# Fitting a minibinder to a RelE/ParE family toxin

How can a small protein cover a hydrophobic surface while also suiting the charged side chains around it? That is the problem at this site on a bacterial RelE/ParE family toxin from a type II toxin-antitoxin system, where helices and strands present leucines, valines and alanines alongside glutamates, lysines and arginines.

Target sequence: MADVYLTVDADMELRRAVGLRTRVKSAVLSVLEAALEVSKLGTRTVHKDAPLILNVSGCEIRYSLDLDGECATVWSAEPAREDPVVKTG

Starting minibinder, 91 residues: NEKESFLNEEVLKLIEKALEEIAEFSGEFTDEEGEFLVVFRVYFLFKDKGPKEKAEEMYRRYLEAVRKRHPKVDMDRVDRLYEKIAKKLSQ

Modelled complex:
């Protein structure tokens, strides 16, 4: 069964807004589930422990996947910053 | 060795791309609808990457997992949303 774990740091960061923890876990779960299913297309699968970055829900999410274990870990979920000098479209 | 790593990175980047593309329209759908939209987008991006039967099986299994979590979502509405979003993404 696919599952998403949070480190203590990620959990604390995600307590800053109501519903944010659930939304981030859902987003990372979607990546994990897609990766598990796409890997079955005959694409070679190699363990990737390097931190990955996903930018959604106003967060920069650092995570890793363990496809053999069918799980993901969220290492941090810092708010995406919009500095007053830099604007995004 | 490098080719194996590169191949896995390409797969992950396409999945992340699908999720990020759908998330750009987050104001137009609920979170639950968004999960289905990602399923459609991943399938669209990967449907020609392997044998067609496997790609369709991947789609069915992924969709079933999301339907299990969100059985009350109106799939006709999701289909319409995806059609609109996919058109905008192709421009």
């Amino acid at each position: 069964m696919a599952d998403v774990y949070l480190t203590v740091d990620a959990d604390m960061e995600l307590r800053r807004a109501v519903g944010l923890r659930t939304r981030v876990k859902s987003a990372v779960l979607s990546v994990l589930e897609a990766a598990l299913e796409v890997s079955k297309l005959g694409t070679r699968t190699v363990h990737k422990d390097a931190p990955l970055i996903l930018n959604v829900s106003g967060c920069e999410i650092r995570y890793s996947l363990d496809l053999d274990g069918e799980c993901a870990t969220v290492w941090s979920a810092e708010p995406a910053r919009e500095d007053p000098v830099v604007k995004t479209g | 060795n490098e080719k194996e790593s590169f191949l896995n990175e390409e797969v992950l980047k396409l999945i992340e791309k699908a999720l990020e593309e759908i998330a750009e329209f987050s104001g137009e759908f609920t979170d639950e609808e968004g999960e289905f939209l990602v399923v459609f987008r991943v399938y669209f991006l990967f449907k020609d990457k392997g044998p067609k039967e496997k790609a369709e099986e991947m789609y069915r299994r992924y969709l079933e997992a999301v339907r299990k979590r969100h059985p009350k979502v109106d799939m006709d509405r999701v289909d319409r949303l995806y059609e609109k979003i996919a058109k905008k993404l192709s421009q």

Every structure here is a prediction, and every verdict on binding is computed from those models rather than measured. Each candidate is made from, and compared with, the best design so far, called the reference. Its replacements carry forward only if it ranks higher.

1. What happens with E4K in the binder's opening loop and K54L in helix 3? The candidate is predicted to bind worse. In the reference, binder Glu4 lies against target Arg44, and binder Lys54 against target Leu41. Lysine beside arginine could be repulsive, but the variant cannot be placed reliably, and neither replacement is tested alone.

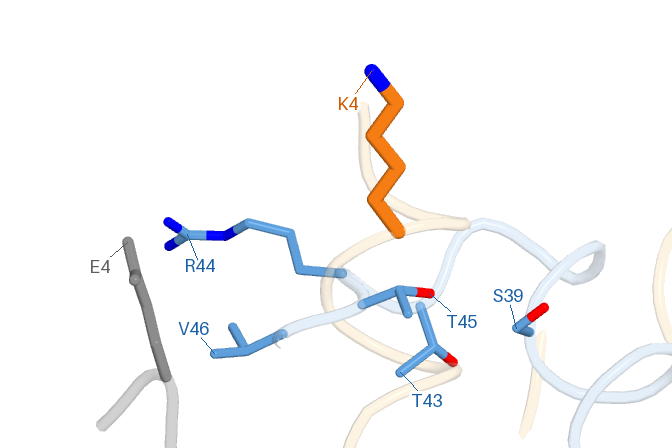
E4K, laid onto the reference pose near target Thr43 and Arg44, with the old side chain gray, the new one orange and target residues blue. Dashes in these pictures mark polar contacts in a single prediction; the discussion ignores those that don't recur across predictions.

2. Does L7R, in the same loop, make a difference? The ranking is essentially unchanged. Binder Leu7 only grazes target Thr43, and the arginine finds no lasting partner, so there seems little to lose or gain in this pose.

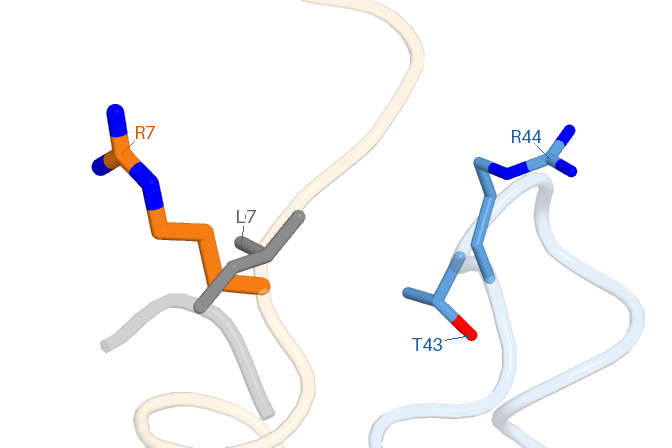
L7R beside target Thr43 and Arg44.

3. How does M58K in helix 3 fare? It is computed to be unfavorable. Binder Met58 rests on target Glu37 and Val38, whereas the lysine variant has no dependable pose. Despite the nearby acid, partly burying a charge against valine probably costs more than it returns.

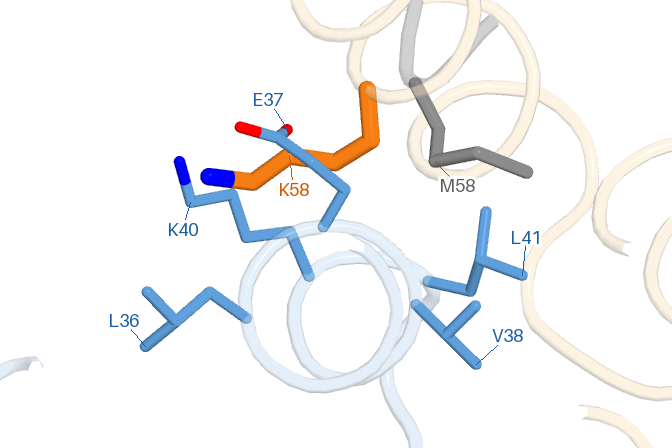
M58K, laid onto the reference pose near target Glu37, Val38 and Leu41.

4. What about A65R, farther along helix 3? The modelled interface improves greatly, and this candidate becomes the reference. Binder Ala65 scarcely reaches target Glu33, while arginine lies along that residue and forms a salt bridge with target Glu37. Its length and positive charge appear well matched to this acidic face of the target helix.

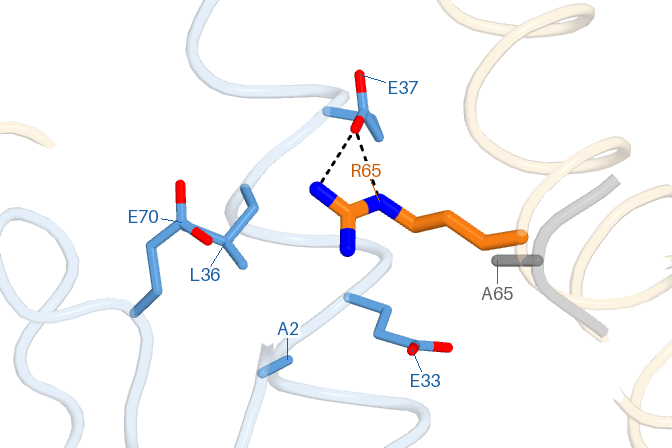
A65R with target Glu33, Leu36 and Glu37.

5. What follows from pairing F6H in the loop with F46M in helix 2? The pair ranks lower. Binder Phe6 only brushes target Ser39 and Arg44, and histidine holds no steady contact. Binder Phe46 covers target Val38 and Leu41, but methionine hardly reaches that valine. Lost hydrophobic packing is a plausible cause, though the two effects are not separated.

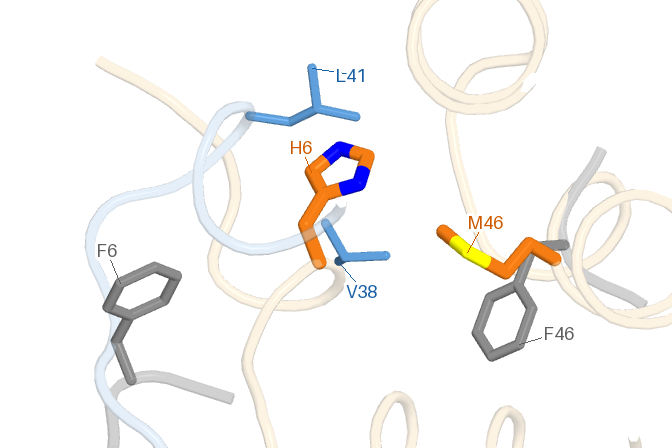
F6H and F46M near target Val38 and Leu41, with the old binder laid onto the new pose.

6. And if L12M in helix 1 accompanies F46A? Predicted binding is weaker. Binder Leu12 touches target Leu52, while methionine meets target Leu65 instead. Alanine at binder position 46 gives up the ring's contacts with target Val38 and Leu41. This again suggests that the patch needs covering, although either replacement could contribute.

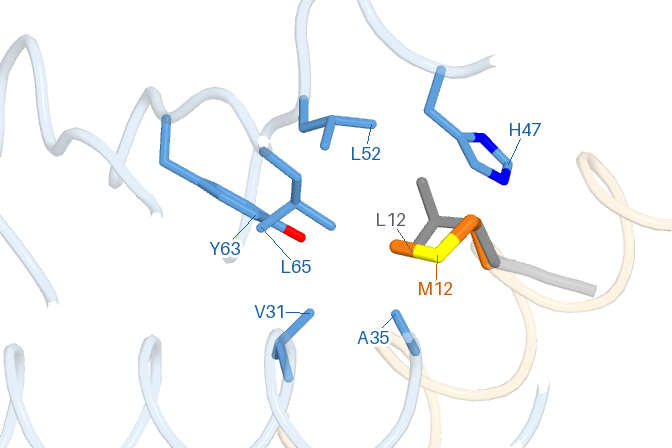
L12M among target Leu52, Tyr63 and Leu65.

7. What do V42W and F46Y, both in helix 2, do together? They are predicted to destabilize the complex severely. In the reference, binder Val42 sits against target Ala34, and binder Phe46 against target Val38 and Leu41. The variant has no convincing placement. Tryptophan may crowd the target helix, or the tyrosine hydroxyl may suit its nonpolar surroundings poorly.

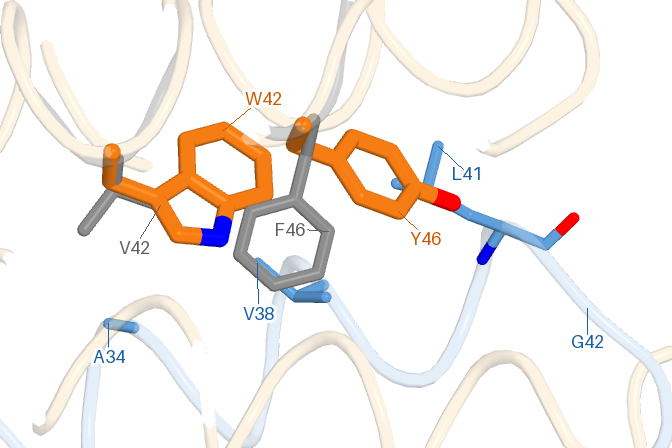
V42W and F46Y, laid onto the reference pose near target Ala34, Val38 and Leu41.

8. How does the complex respond to R69Y in helix 3? The modelled interface deteriorates sharply. Binder Arg69 leans on target Leu29 and forms a salt bridge with target Glu33, and with tyrosine no reliable pose emerges. A neutral ring can offer packing but cannot replace the charge pairing, which likely matters here.

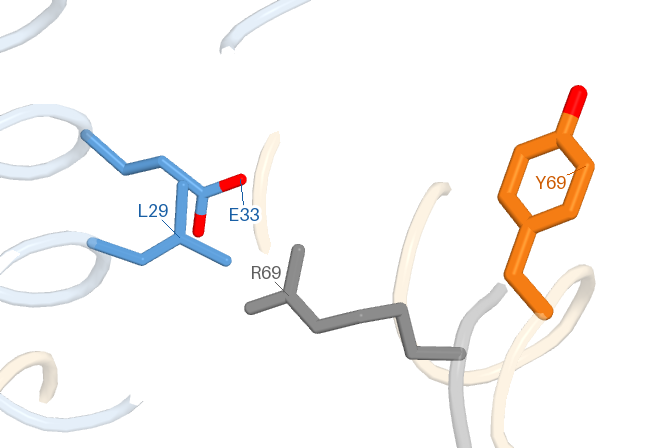
R69Y, laid onto the reference pose beside target Leu29 and Glu33.

9. Where does a candidate with L7Q and M58W rank? It ranks far lower. In this reference, binder Leu7 contacts target Ala35 and Ser39, and binder Met58 nestles among target Glu37, Val38 and Leu41. The variant's position is uncertain, so added polarity in the loop and excess bulk in helix 3 both remain possible causes.

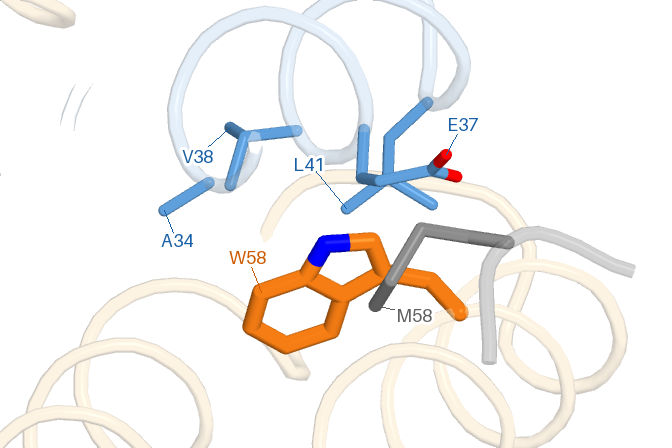
M58W with target Glu37, Val38 and Leu41.

10. What comes of E9Q and L19V in helix 1? The candidate is predicted to bind far better, and both replacements enter the reference. Neither side chain at binder position 9 keeps a target contact. Binder Val19 retains leucine's contacts with target Ala27 and Leu54 and adds target Val31, while binder Glu57 now meets target Leu41. The shorter, branched valine may let the helix seat more snugly, but removing the charge at position 9 could also contribute.

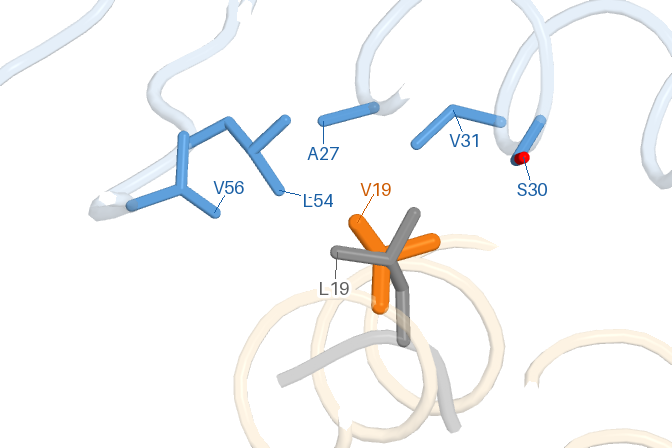
L19V among target Ala27, Val31 and Leu54.

11. What is the effect of Y62E in helix 3? It is predicted to destabilize the complex. Binder Tyr62 spans target Glu33, Ala34 and Glu37 and hydrogen-bonds to the backbone of target Ser30. Glutamate bonds to the backbone of target Ala34 instead and still touches Glu37. It covers less of the helix and brings negative charge to an acidic surface, both probable drawbacks.

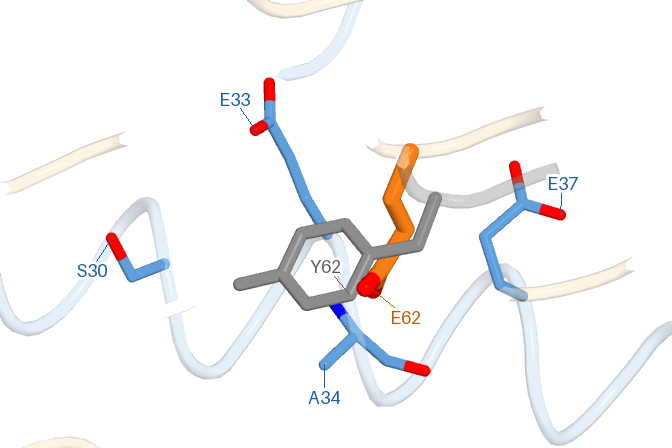
Y62E with target Ser30, Glu33, Ala34 and Glu37.

12. Does F6Y in the loop shift the ranking? It stays about level, so the reference stands. Binder Phe6 has no persistent contact here, whereas tyrosine reaches target Leu41, and binder Leu7 picks up target Ser39. Extra contacts in a model do not necessarily strengthen predicted binding.

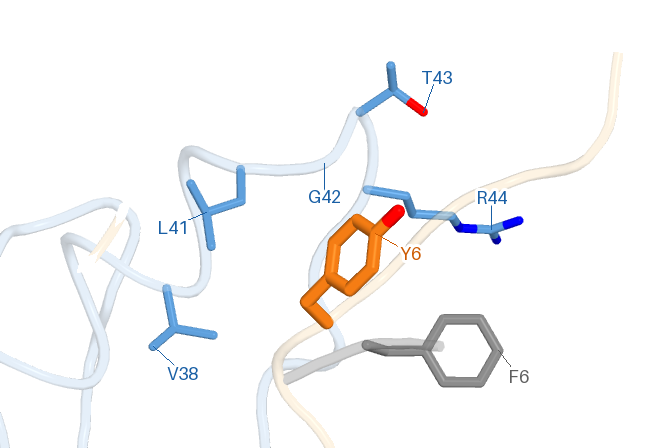
F6Y near target Val38, Leu41 and Gly42.

13. What about the neighboring replacement S5D? It is computed to be roughly neutral. Binder Ser5 skims target Thr43 and Arg44, and aspartate merely skims target Val46, forming no salt bridge with the arginine. Binder Val19 also gains contact with target Ser30, without evident benefit.

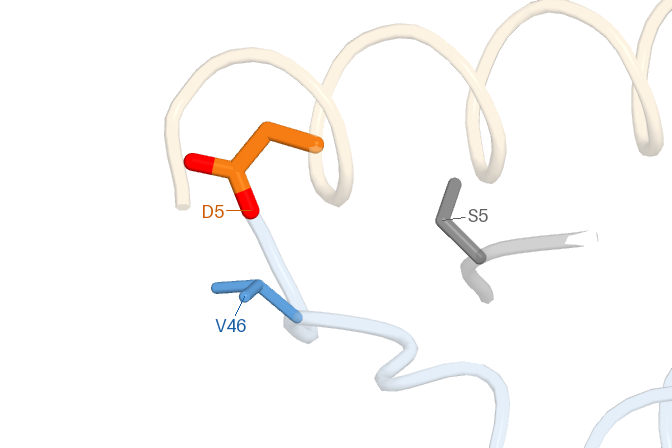
S5D near target Val46, with the old binder laid onto the new pose.

14. How does L12M behave alone? Predicted binding hardly changes. Binder Leu12 touches target Leu52 and Leu65, and methionine keeps only the latter, while binder Val19 again meets target Ser30. Either hydrophobic side chain seems acceptable. This points toward F46A as the liability in candidate 6, although the reference has since changed.

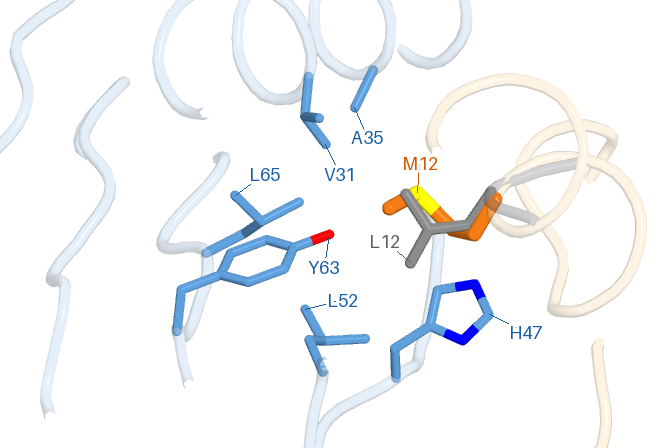
L12M with target Val31, Leu52 and Leu65.

15. What if F6Y is combined with E35Q in helix 2? The pair ranks higher and becomes the reference. Binder Tyr6 settles against target Leu41 and Gly42, where phenylalanine has no steady hold. Binder Glu35 lies near the like-charged target Glu33, while glutamine is neutral and hydrogen-bonds to target Ser26. Since F6Y alone changes little, the gain appears to need E35Q, perhaps through relieved repulsion, though tyrosine may cooperate.

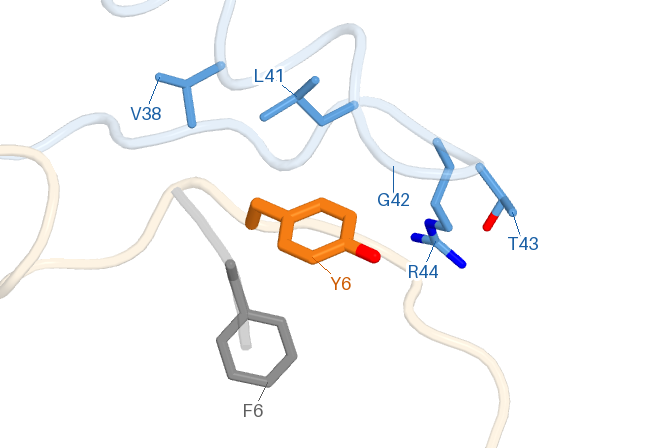
F6Y beside target Leu41, Gly42 and Thr43.

16. What does E16P do within helix 1? The modelled interface deteriorates. Binder Glu16 rests on target Leu54 and hydrogen-bonds to target Tyr63, while proline makes only glancing contacts. Other helix 1 residues gain packing, but the binder's loop loses contacts at Lys3, Tyr6 and Leu7. Proline cannot make the side-chain hydrogen bond and, lacking a backbone NH, may also distort the helix.

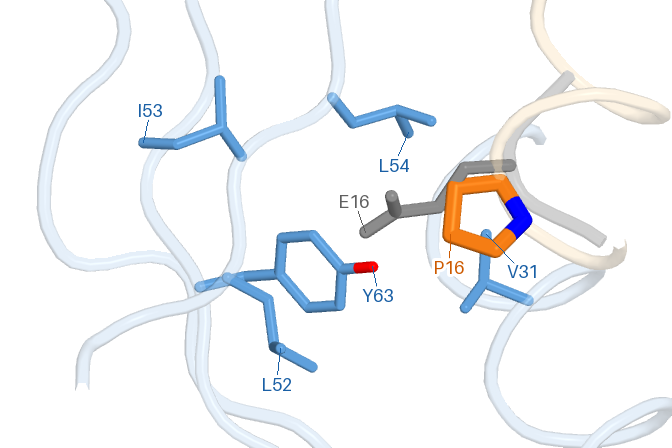
E16P near target Val31, Ile53, Leu54 and Tyr63.

17. How do I15M and V19W, also in helix 1, compare with the reference? Together they are computed to be strongly unfavorable. Binder Ile15 fits against target Val31 and Ala34, and binder Val19 against target Ala27, Val31 and Leu54. No trustworthy pose is found for the variant. Tryptophan may overfill a space that accepts valine or leucine, but I15M could share responsibility.

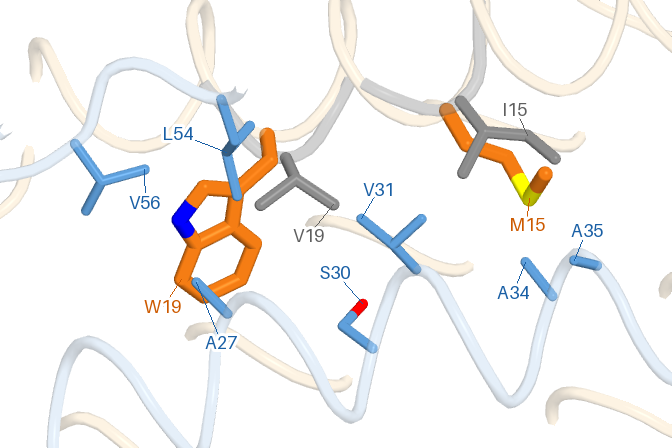
I15M and V19W with target Ala27, Val31, Ala34 and Leu54.

The best design overall is candidate 15, carrying F6Y, E9Q, L19V, E35Q and A65R. It ranks far higher than the start, and its interface is predicted with confidence.

Final sequence: NEKESYLNQEVLKLIEKAVEEIAEFSGEFTDEEGQFLVVFRVYFLFKDKGPKEKAEEMYRRYLERVRKRHPKVDMDRVDRLYEKIAKKLSQ

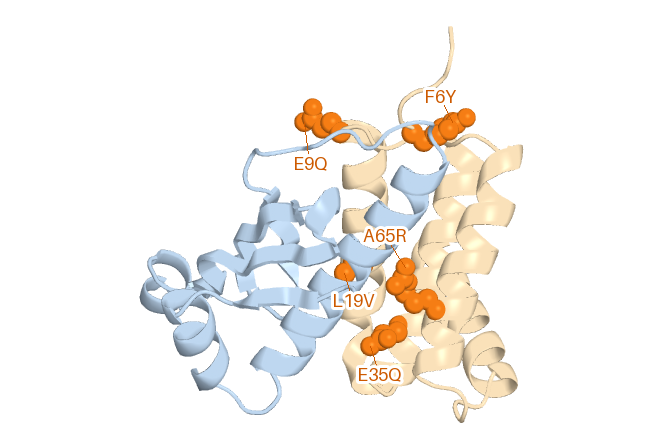
The whole final complex, with the target pale blue, the binder pale orange and side chains that differ from the start as orange spheres.

What, then, does this target want? The predictions most clearly favor long, positive side chains facing target Glu33 and Glu37, supplied by binder Arg65 and Arg69. Alongside them they favor aromatic Tyr62, for packing and a hydrogen bond, and probably a neutral polar residue at binder position 35.

Over the hydrophobic surface, the models favor nonpolar side chains of fitting size: leucine or methionine at binder position 12, along with Ile15, Val19, Phe46 and Met58. The evidence for positions 15, 19 and 46 comes only from paired replacements. Binder Glu16 and Glu20 add hydrogen bonds to the target's strands, while the opening loop tolerates the single replacements tried at positions 5 to 7.

On the binder, the predictions argue against acid at position 62, lysine at 58, proline at 16 and loss of the charge at 69. More tentatively, they discourage shrinking Phe46 or placing tryptophan at positions 19, 42 or 58.